The surface this binder covers is a mixed one: oily side chains and positively charged arginines sit together on the target's helices, a short strand edge carries an acidic residue, and a nearby loop displays an exposed tryptophan. The target is holo-[acyl-carrier-protein] synthase from Nitrospirales, an enzyme that attaches the phosphopantetheine arm to acyl carrier protein. The binder is a nanobody, a single antibody domain that reaches its target mainly through three loops, CDR1, CDR2 and CDR3. The structures and the binding effects described here are all computed, not measured, and any of them could be wrong.

Target sequence: MIIGIGIDLVRIDRLQAIATRWEDRFLARVYTCAERDECFARATPFPALAGRFALKEAMFKALGTGWNSGISWVEVEVFTDGTGKPMIRTSGKVHELLDSKKASTIHVTASHDGDYAIGQVILTKDDCEK

Starting nanobody sequence: QVQLQESGGGLVQAGGSLKLSCTASGLGDVFFGTGWFRQIARKKREFVASIDLIHGRKNYLDSVKGRFIISRDDAKNTLYLQMNSLKPEDTAVYYCAATENPSWGLQDEEDIYWGQGTQVTVSS

Residues are numbered sequentially along each chain, not by an antibody scheme. In the starting model, CDR1 of the nanobody places Val30 against the target's Trp22, Arg25 and Phe26, and Phe32 against Phe26, Arg29 and Val30, while Asp29 forms a salt bridge with Arg25. In CDR2, Leu53 and Ile54 cover Ile18, His55 hydrogen-bonds to Asp8, and Arg57 pairs with Glu57. Asp52 is less comfortable, because it lies near Glu57 and both are negative. CDR3 brings Glu100 to Arg29, Pro102 to Arg29 and Trp73, Trp104 to Phe60 and Trp73, and Gln107 to Trp67. From the framework, Asp74 forms a salt bridge with Arg14. This nanobody is the first current lead.

## Design 1: p.Gly105Tyr

Gly105 sits in CDR3 and has no steady contact with the target. The mutation puts a large aromatic ring where there was no side chain at all. The calculation calls the change neutral, so the current lead stays as it is. Tyr105 rests against the target's Lys61, and the whole pose shifts. Phe32 picks up Ile18 and Trp22, but the backbone hydrogen bond from Leu53 to Arg14 disappears. A plausible reading is that the new contacts and the lost one roughly cancel.

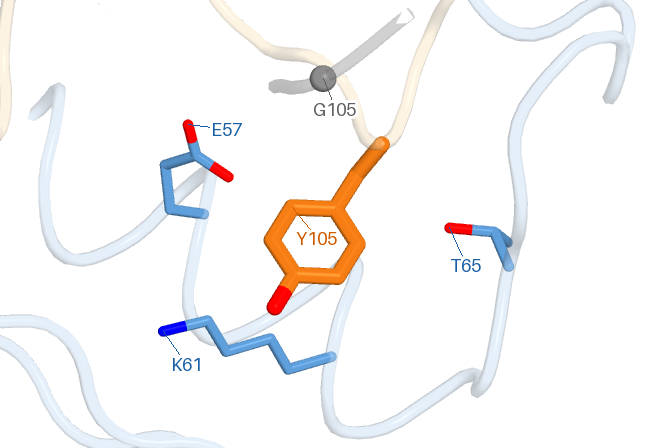
Close-up of p.Gly105Tyr, with the old side chain in gray, the new one in orange and the target's Glu57, Lys61 and Thr65 in blue; the old binder is laid onto the new pose. The close-ups each come from a single predicted structure, whose polar contacts are dashed; the text goes by what most predictions agree on, which may be fewer bonds.

## Design 2: p.Asp108Tyr

Asp108, also in CDR3, only grazes the target's Gly70. Here the mutation trades a small negative side chain for a bulky aromatic one. Predicted binding is about the same, and the lead does not change. Tyr108 now lies against Asn68, and the pose shifts again, with Glu100 gaining packing against Arg29. Asn68 is polar, so it probably offers an aromatic ring only a modest partner.

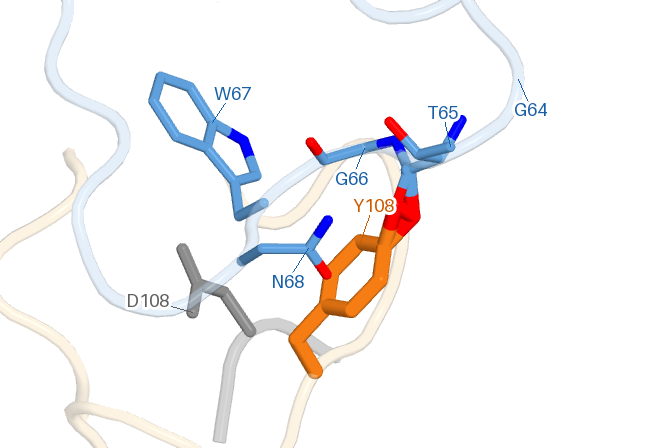
Close-up of p.Asp108Tyr with the target's Gly64, Thr65, Gly66, Trp67 and Asn68, the old binder laid onto the new pose.

## Design 3: p.Asn101Ala

Asn101 lies in CDR3 beside Glu100 and has only slight contact with the target's Arg29 and Ile71. The mutation trims its polar side chain to a single methyl group. This design is predicted to bind more tightly, and it becomes the current lead. Yet Ala101 makes no steady contact of its own, and no other contact is seen to change. The contacts therefore do not explain the gain.

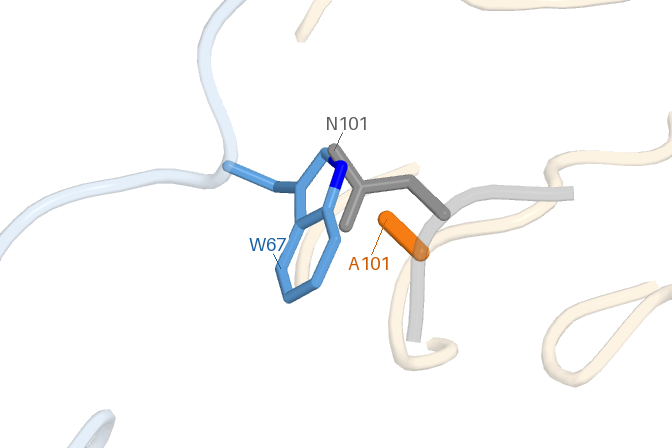
Close-up of p.Asn101Ala with the target's Trp67, the old binder laid onto the new pose.

## Design 4: p.Gly105Leu

Position 105 comes up again, now on the Ala101 background. Gly105 has only a faint contact with the target's Trp67, and the mutation gives it a mid-sized oily side chain. The calculation favors the change, and Leu105 is carried forward in the new current lead. Leu105 settles against Trp67, while Trp104 lets go of that same residue. Asp111 gains a hydrogen bond to Trp67, and the backbone of Glu100 gains one to Trp73. The likely benefit is oily contact with an exposed tryptophan, which the tyrosine tried here earlier did not make.

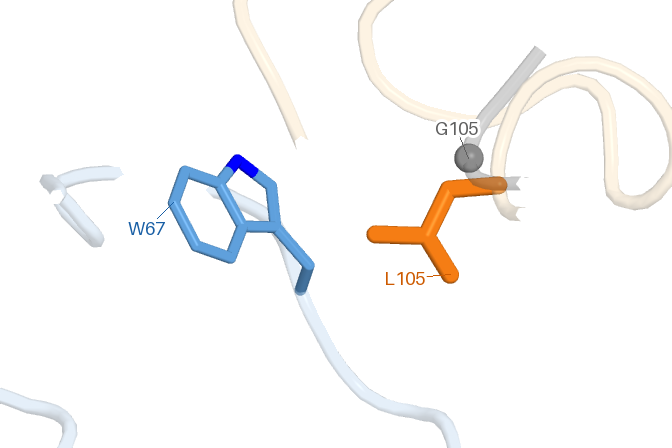
Close-up of p.Gly105Leu with the target's Trp67.

## Design 5: p.Asp29Glu, p.Glu100Ser and p.Glu110Leu

Three mutations arrive together. Asp29 in CDR1 now has only light contact with the target's Arg25 and Arg29. Glu100 in CDR3 holds a salt bridge with Arg29 and a backbone hydrogen bond to Trp73. Glu110, further along CDR3, brushes Gly66, Trp67 and Asn68.

The combination is expected to be a stronger binder, and all three mutations enter the current lead. Glu29 takes over the salt bridge with Arg29, Ser100 keeps only the backbone hydrogen bond to Trp73, and Leu110 lies against Trp67, Asn68 and Ile71. Asp111 turns from Trp67 to the backbones of Gly70 and Ile71. Swapping a charged side chain for an oily one beside Trp67 and Ile71 makes chemical sense, but the three changes are not tested apart, so none can claim the credit.

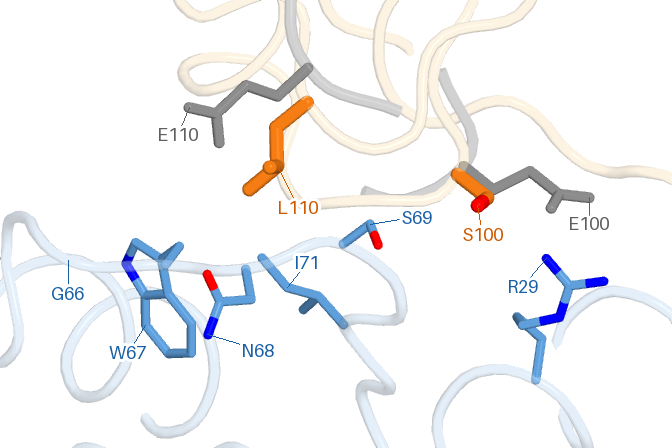
Close-up of p.Glu110Leu and p.Glu100Ser with the target's Arg29, Gly66, Trp67, Asn68, Ser69 and Ile71.

## Design 6: p.Glu29Tyr, p.Ser100Trp and p.Pro102Phe

This design puts three aromatic residues into the lead. Glu29 gives up its salt bridge with the target's Arg29, Ser100 its backbone hydrogen bond to Trp73, and Pro102 its packing against Phe60 and Trp73.

The modelled interaction gets far weaker, and the current lead stays in place. The model cannot settle on a reliable placement for the binder, so there are no new contacts to interpret. Three bulky rings may simply be too much for this closely packed region, though the result does not show which of them does the damage.

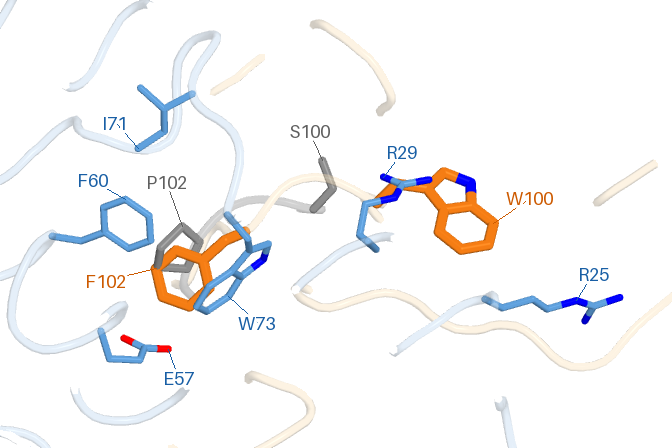
Close-up of p.Pro102Phe and p.Ser100Trp with the target's Arg25, Arg29, Glu57, Phe60, Ile71 and Trp73.

## Design 7: p.Ile54Leu and p.Leu110Lys

Ile54 in CDR2 fills the space between the target's Ile18, Phe26 and Phe53, and its backbone hydrogen-bonds to Arg14. Leu110 in CDR3 covers Trp67, Asn68 and Ile71. One mutation only reshapes an oily side chain, while the other replaces an oily one with a positive charge.

The pair is predicted to be deleterious, and neither mutation is kept. Leu54 still reaches Ile18 and Phe53 and adds Leu15, but it loses Phe26 and the bond to Arg14. Lys110 touches only Trp67. His55 and Ser100 each gain a hydrogen bond, to the backbone of Leu9 and to Arg29. The lost oily contact at both positions probably outweighs these gains, in shares that cannot be separated.

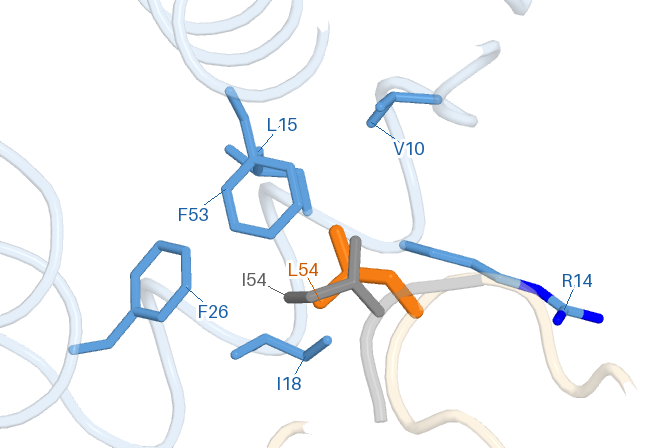
Close-up of p.Ile54Leu with the target's Val10, Arg14, Leu15, Ile18, Phe26 and Phe53.

## Design 8: p.Phe32Leu

In the current lead, Phe32 of CDR1 is surrounded by the target's Phe26, Arg29, Val30, Phe53 and Trp73. Leucine is oily too, but smaller and not aromatic. The mutation is predicted to be neutral, so Phe32 remains. Leu32 keeps Phe26, Phe53 and Trp73 but no longer reaches Arg29 or Val30. Around it, the backbone of Val30 gains a hydrogen bond to Arg29, while the backbones of Asp74 and Ser100 lose theirs to Arg21 and Trp73. It seems that an oily side chain matters more here than a ring.

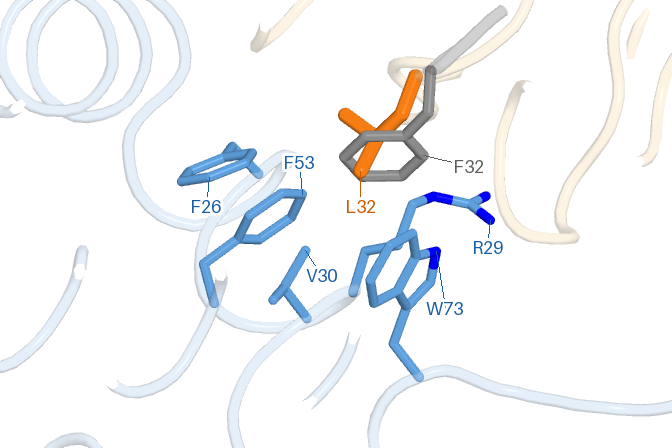
Close-up of p.Phe32Leu with the target's Phe26, Arg29, Val30, Phe53 and Trp73.

## Design 9: p.Phe32Ser, p.Ala101Ser and p.Asp111Asn

Phe32 changes again, this time to a small polar residue, and with two partners. Ala101 now rests against the target's Ile71. Asp111 touches Ser69, and its side chain hydrogen-bonds to the backbones of Gly70 and Ile71; the mutation to asparagine removes its charge.

The calculation strongly disfavors this design, and the lead is unchanged. Once more the binder has no dependable modelled placement, so the new side chains cannot be assigned contacts. Losing the oily bulk at position 32 is a reasonable suspect, but only a suspect, since three mutations change at once.

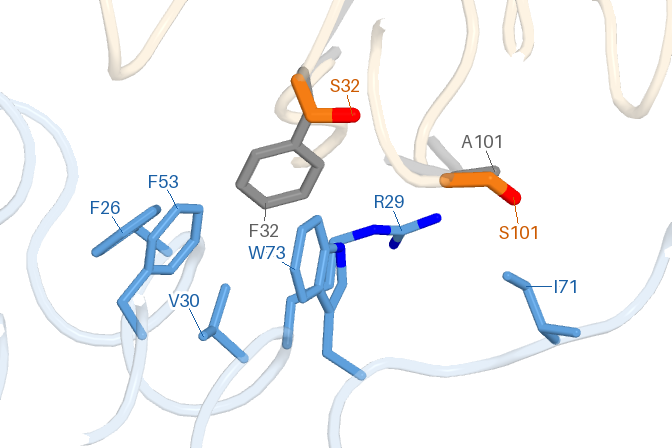
Close-up of p.Phe32Ser and p.Ala101Ser with the target's Phe26, Arg29, Val30, Phe53, Ile71 and Trp73.

## Design 10: p.Leu53Ala

Leu53 in CDR2 covers the target's Ile18, and its backbone hydrogen-bonds to Arg14. The mutation cuts the side chain back to a methyl group. This version is expected to be a weaker binder, and Leu53 stays. Ala53 has little more than a glancing contact with Ile18, and the backbone hydrogen bonds to Arg14 from both position 53 and Ile54 are gone. With a single mutation the loss can be placed at this position, and the missing oily bulk over Ile18 is the likely cause.

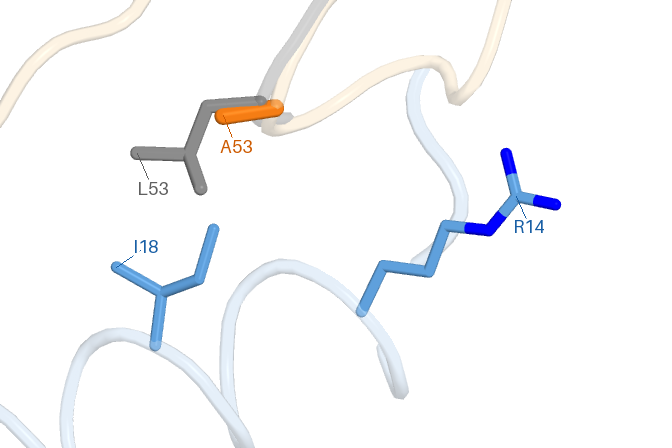
Close-up of p.Leu53Ala with the target's Arg14 and Ile18.

## Design 11: p.Pro102Thr

Pro102 in CDR3 sits against the target's Phe60 and Trp73. Threonine is similar in size but carries a polar hydroxyl. The modelled interaction becomes much weaker, and the current lead keeps its proline. Thr102 itself still touches Phe60 and Trp73 and even adds Ile71. The losses fall on its neighbors: Trp104 gives up its hydrogen bond to Glu57 and its packing on Phe60, and Leu105 comes away from Trp67. Those losses may account for the drop, which shows that a residue can matter through the loop it belongs to.

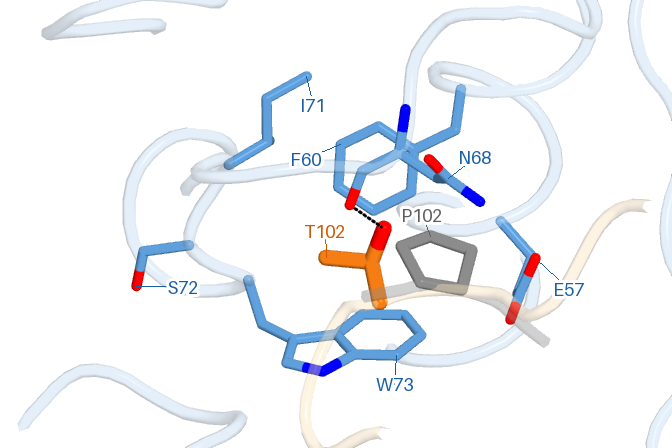
Close-up of p.Pro102Thr with the target's Glu57, Phe60, Asn68, Ile71, Ser72 and Trp73.

## Design 12: p.Asp52Arg

Asp52 of CDR2 sits near the target's Glu57, negative beside negative. The mutation reverses the binder's charge, which on paper should turn repulsion into attraction. Even so, the design is predicted to bind far more weakly, and Asp52 stays. Arg52 does form the salt bridge with Glu57, and Asp74 pairs with Arg14. Against that, Trp104 loses its hydrogen bond to Glu57, Phe32 loses Phe53, and the backbone of Ile54 loses Arg14. The contacts do not fully explain so large a drop, but they do warn that a new salt bridge guarantees nothing.

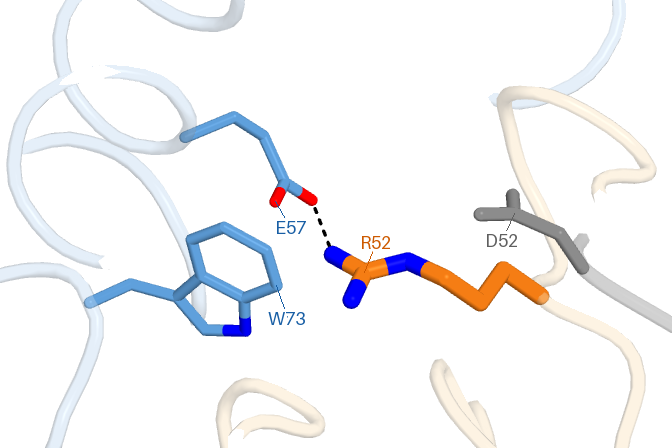
Close-up of p.Asp52Arg with the target's Glu57 and Trp73.

## Design 13: p.His55Arg and p.Leu110Gln

His55 in CDR2 hydrogen-bonds to the target's Asp8 and rests against both Asp8 and Glu57. Leu110 is in its familiar place over Trp67, Asn68 and Ile71. One mutation brings a full positive charge to two acidic residues; the other makes an oily position polar.

The outcome is a predicted large loss of binding, and neither mutation is carried forward. Arg55 makes salt bridges with both Asp8 and Glu57, just as its charge suggests. Gln110 keeps none of leucine's contacts and instead hydrogen-bonds to Ser69. The lost oily contact at position 110 may contribute, but the share owed to each mutation is unknown.

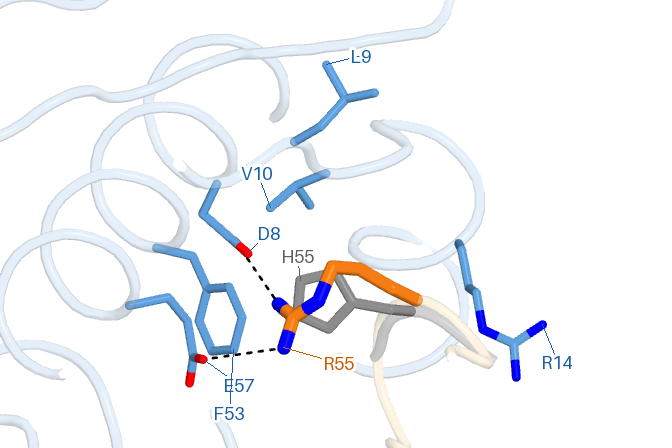
Close-up of p.His55Arg with the target's Asp8, Leu9, Val10, Arg14, Phe53 and Glu57.

## Design 14: p.Gly56Leu and p.Asp108Leu

Gly56 in CDR2 just reaches the target's Arg14, and Asp108 in CDR3 has no steady contact. Both mutations install leucine, at opposite ends of the interface. Together they are predicted to be beneficial, and the design becomes the current lead. Leu56 lies along Arg14 and Leu108 against Trp67. Asp74 regains its salt bridge with Arg14, although the binder's own Arg72 now sits near that arginine, and Asp111 loses its hydrogen bond to the backbone of Ile71. Added oily contact is the probable gain, but the two leucines are not tested separately.

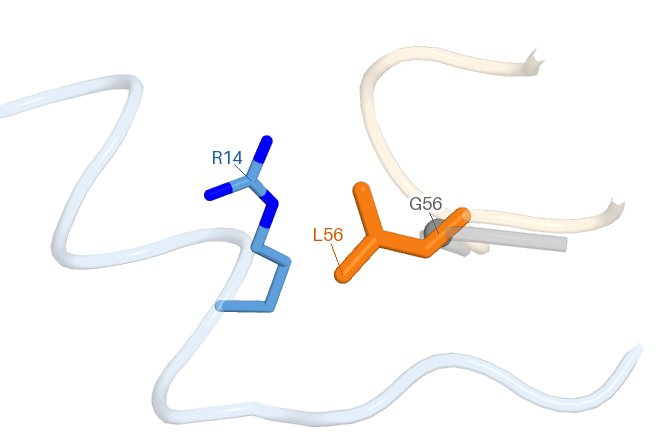
Close-up of p.Gly56Leu with the target's Arg14.

## Design 15: p.Phe32Leu and p.Asp111Gln

Phe32 still sits among the target's Phe26, Arg29, Val30, Phe53 and Trp73. Asp111 touches Ser69 and hydrogen-bonds through its side chain to the backbone of Gly70. The first mutation repeats an earlier one on a new background; the second replaces a charge with a longer, neutral, polar side chain.

The calculation sees no real difference, and the lead stands. Leu32 again keeps Phe26, Phe53 and Trp73, while Gln111 moves its hydrogen bond to the backbone of Ile71 and rests against Gly70 and Ile71. Since glutamine can still hydrogen-bond, it probably replaces much of what aspartate does.

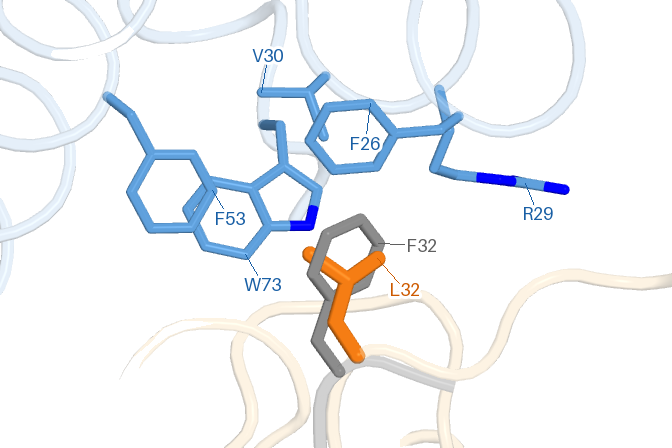
Close-up of p.Phe32Leu with the target's Phe26, Arg29, Val30, Phe53 and Trp73.

## Design 16: p.Ser103Pro

Ser103 in CDR3 has no steady contact in the current lead. The mutation swaps a small polar residue for a rigid, oily one next to Pro102. Predicted binding stays level, and Ser103 is retained. Pro103 gains packing against the target's Trp73, and Asp111 gains a hydrogen bond to Ser69, but Phe32 loses Phe53 and Leu110 loses Trp67. Oily contact won in one place seems to be paid for in others.

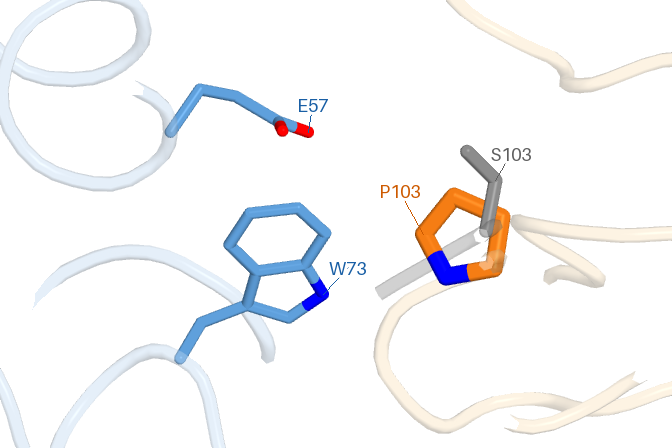
Close-up of p.Ser103Pro with the target's Glu57 and Trp73.

## Design 17: p.Gly28Thr and p.Lys58Thr

Gly28 in CDR1 has a marginal contact with the target's Arg25, and Lys58 in CDR2 has no steady contact. Both become threonine, which is small and uncharged. The pair is predicted to be neutral, so the lead is unchanged. Thr28 has the same marginal contact as the glycine, and Thr58 touches nothing steadily. With the interface essentially untouched, a flat result is unsurprising.

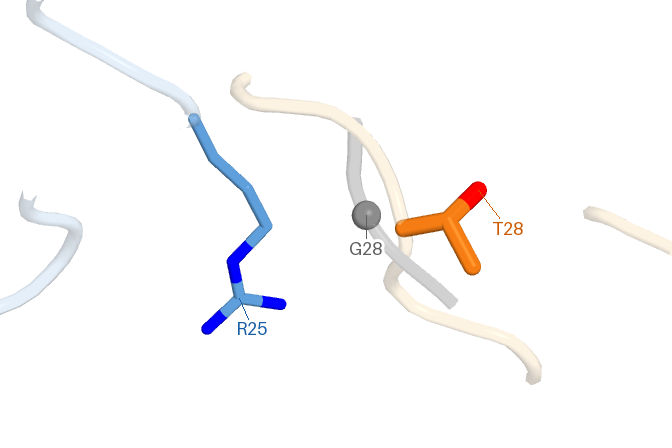
Close-up of p.Gly28Thr with the target's Arg25.

## Design 18: p.Gly28Thr

The same CDR1 mutation now appears alone, with Lys58 left in place. Gly28 again starts with its marginal contact with the target's Arg25. Here too the calculation finds no meaningful change, and the current lead keeps its glycine. Thr28 does rest more firmly against Arg25 this time, but a small side chain beside a charged one probably adds little.

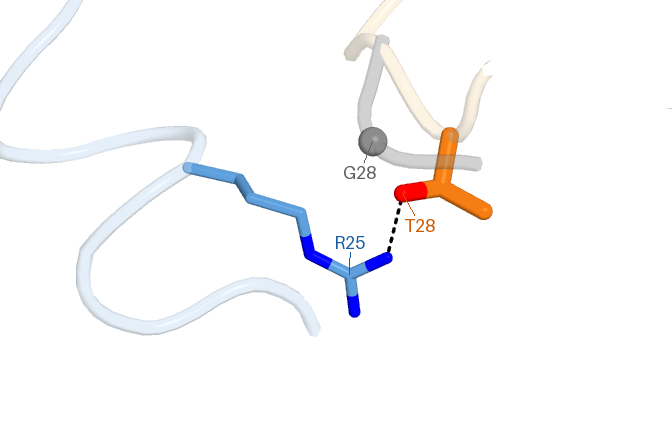
Close-up of p.Gly28Thr with the target's Arg25.

## The overall best

The best design overall is the one that adds Leu56 and Leu108. It differs from the starting nanobody by p.Asp29Glu, p.Gly56Leu, p.Glu100Ser, p.Asn101Ala, p.Gly105Leu, p.Asp108Leu and p.Glu110Leu, and it is predicted to bind much more tightly than the start.

Final nanobody sequence: QVQLQESGGGLVQAGGSLKLSCTASGLGEVFFGTGWFRQIARKKREFVASIDLIHLRKNYLDSVKGRFIISRDDAKNTLYLQMNSLKPEDTAVYYCAATSAPSWLLQLELDIYWGQGTQVTVSS

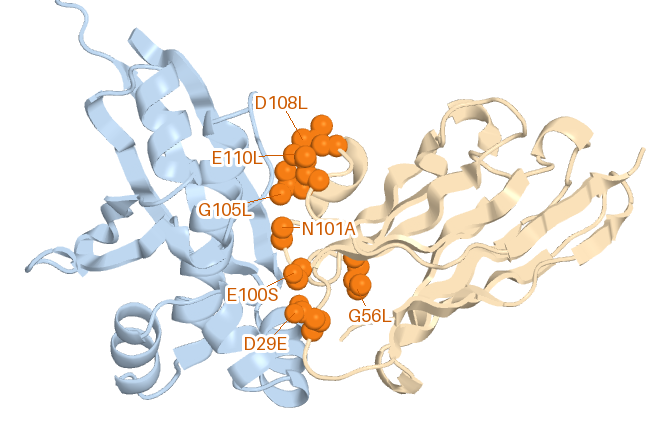
The whole final complex, with the target in pale blue, the binder in pale orange, and the side chains that differ from the start as orange spheres.

## What this target wants from a binder

The predictions favor an oily CDR3 around the target's Trp67. Leucines at 105, 108 and 110 all end up against it. Only the one at 105 is shown to help by itself; those at 108 and 110 arrive with other mutations. Tyrosine at 105 or 108 is merely neutral, though on earlier backgrounds, and lysine or glutamine at 110 appears only in designs that lose ground.

On the helices, the target's Ile18, Phe26 and Phe53 call for oily side chains from CDR1 and CDR2. Leu53 has the clearest support, since alanine alone weakens predicted binding. Ile54 fits well, but its one replacement is tested alongside another mutation. Position 32 accepts phenylalanine or leucine, while serine appears only in a failed triple mutant. Pro102, near Phe60 and Trp73, is best left alone: threonine by itself is strongly disfavored.

Charge needs more caution. Asp74 suits Arg14, and His55 suits Asp8. Near Glu57, however, arginine at 52 is strongly disfavored despite its salt bridge, and arginine at 55 fares badly in a pair. Arg29 can be met in more than one way: the Glu29 salt bridge seen earlier is absent from the final model's main contacts, where Ser100 hydrogen-bonds to Arg29 instead.

Some positions offer little either way. Threonine at 28 and proline at 103 are neutral, as is threonine at 58 when paired with the one at 28. Alanine at 101 helps for reasons the contacts do not reveal. The broad advice the predictions favor is to add oily side chains where Trp67 and the helices can receive them, to protect Leu53 and Pro102, and to avoid crowding several large aromatics into CDR1 and CDR3 at once or trusting a salt bridge on charge alone.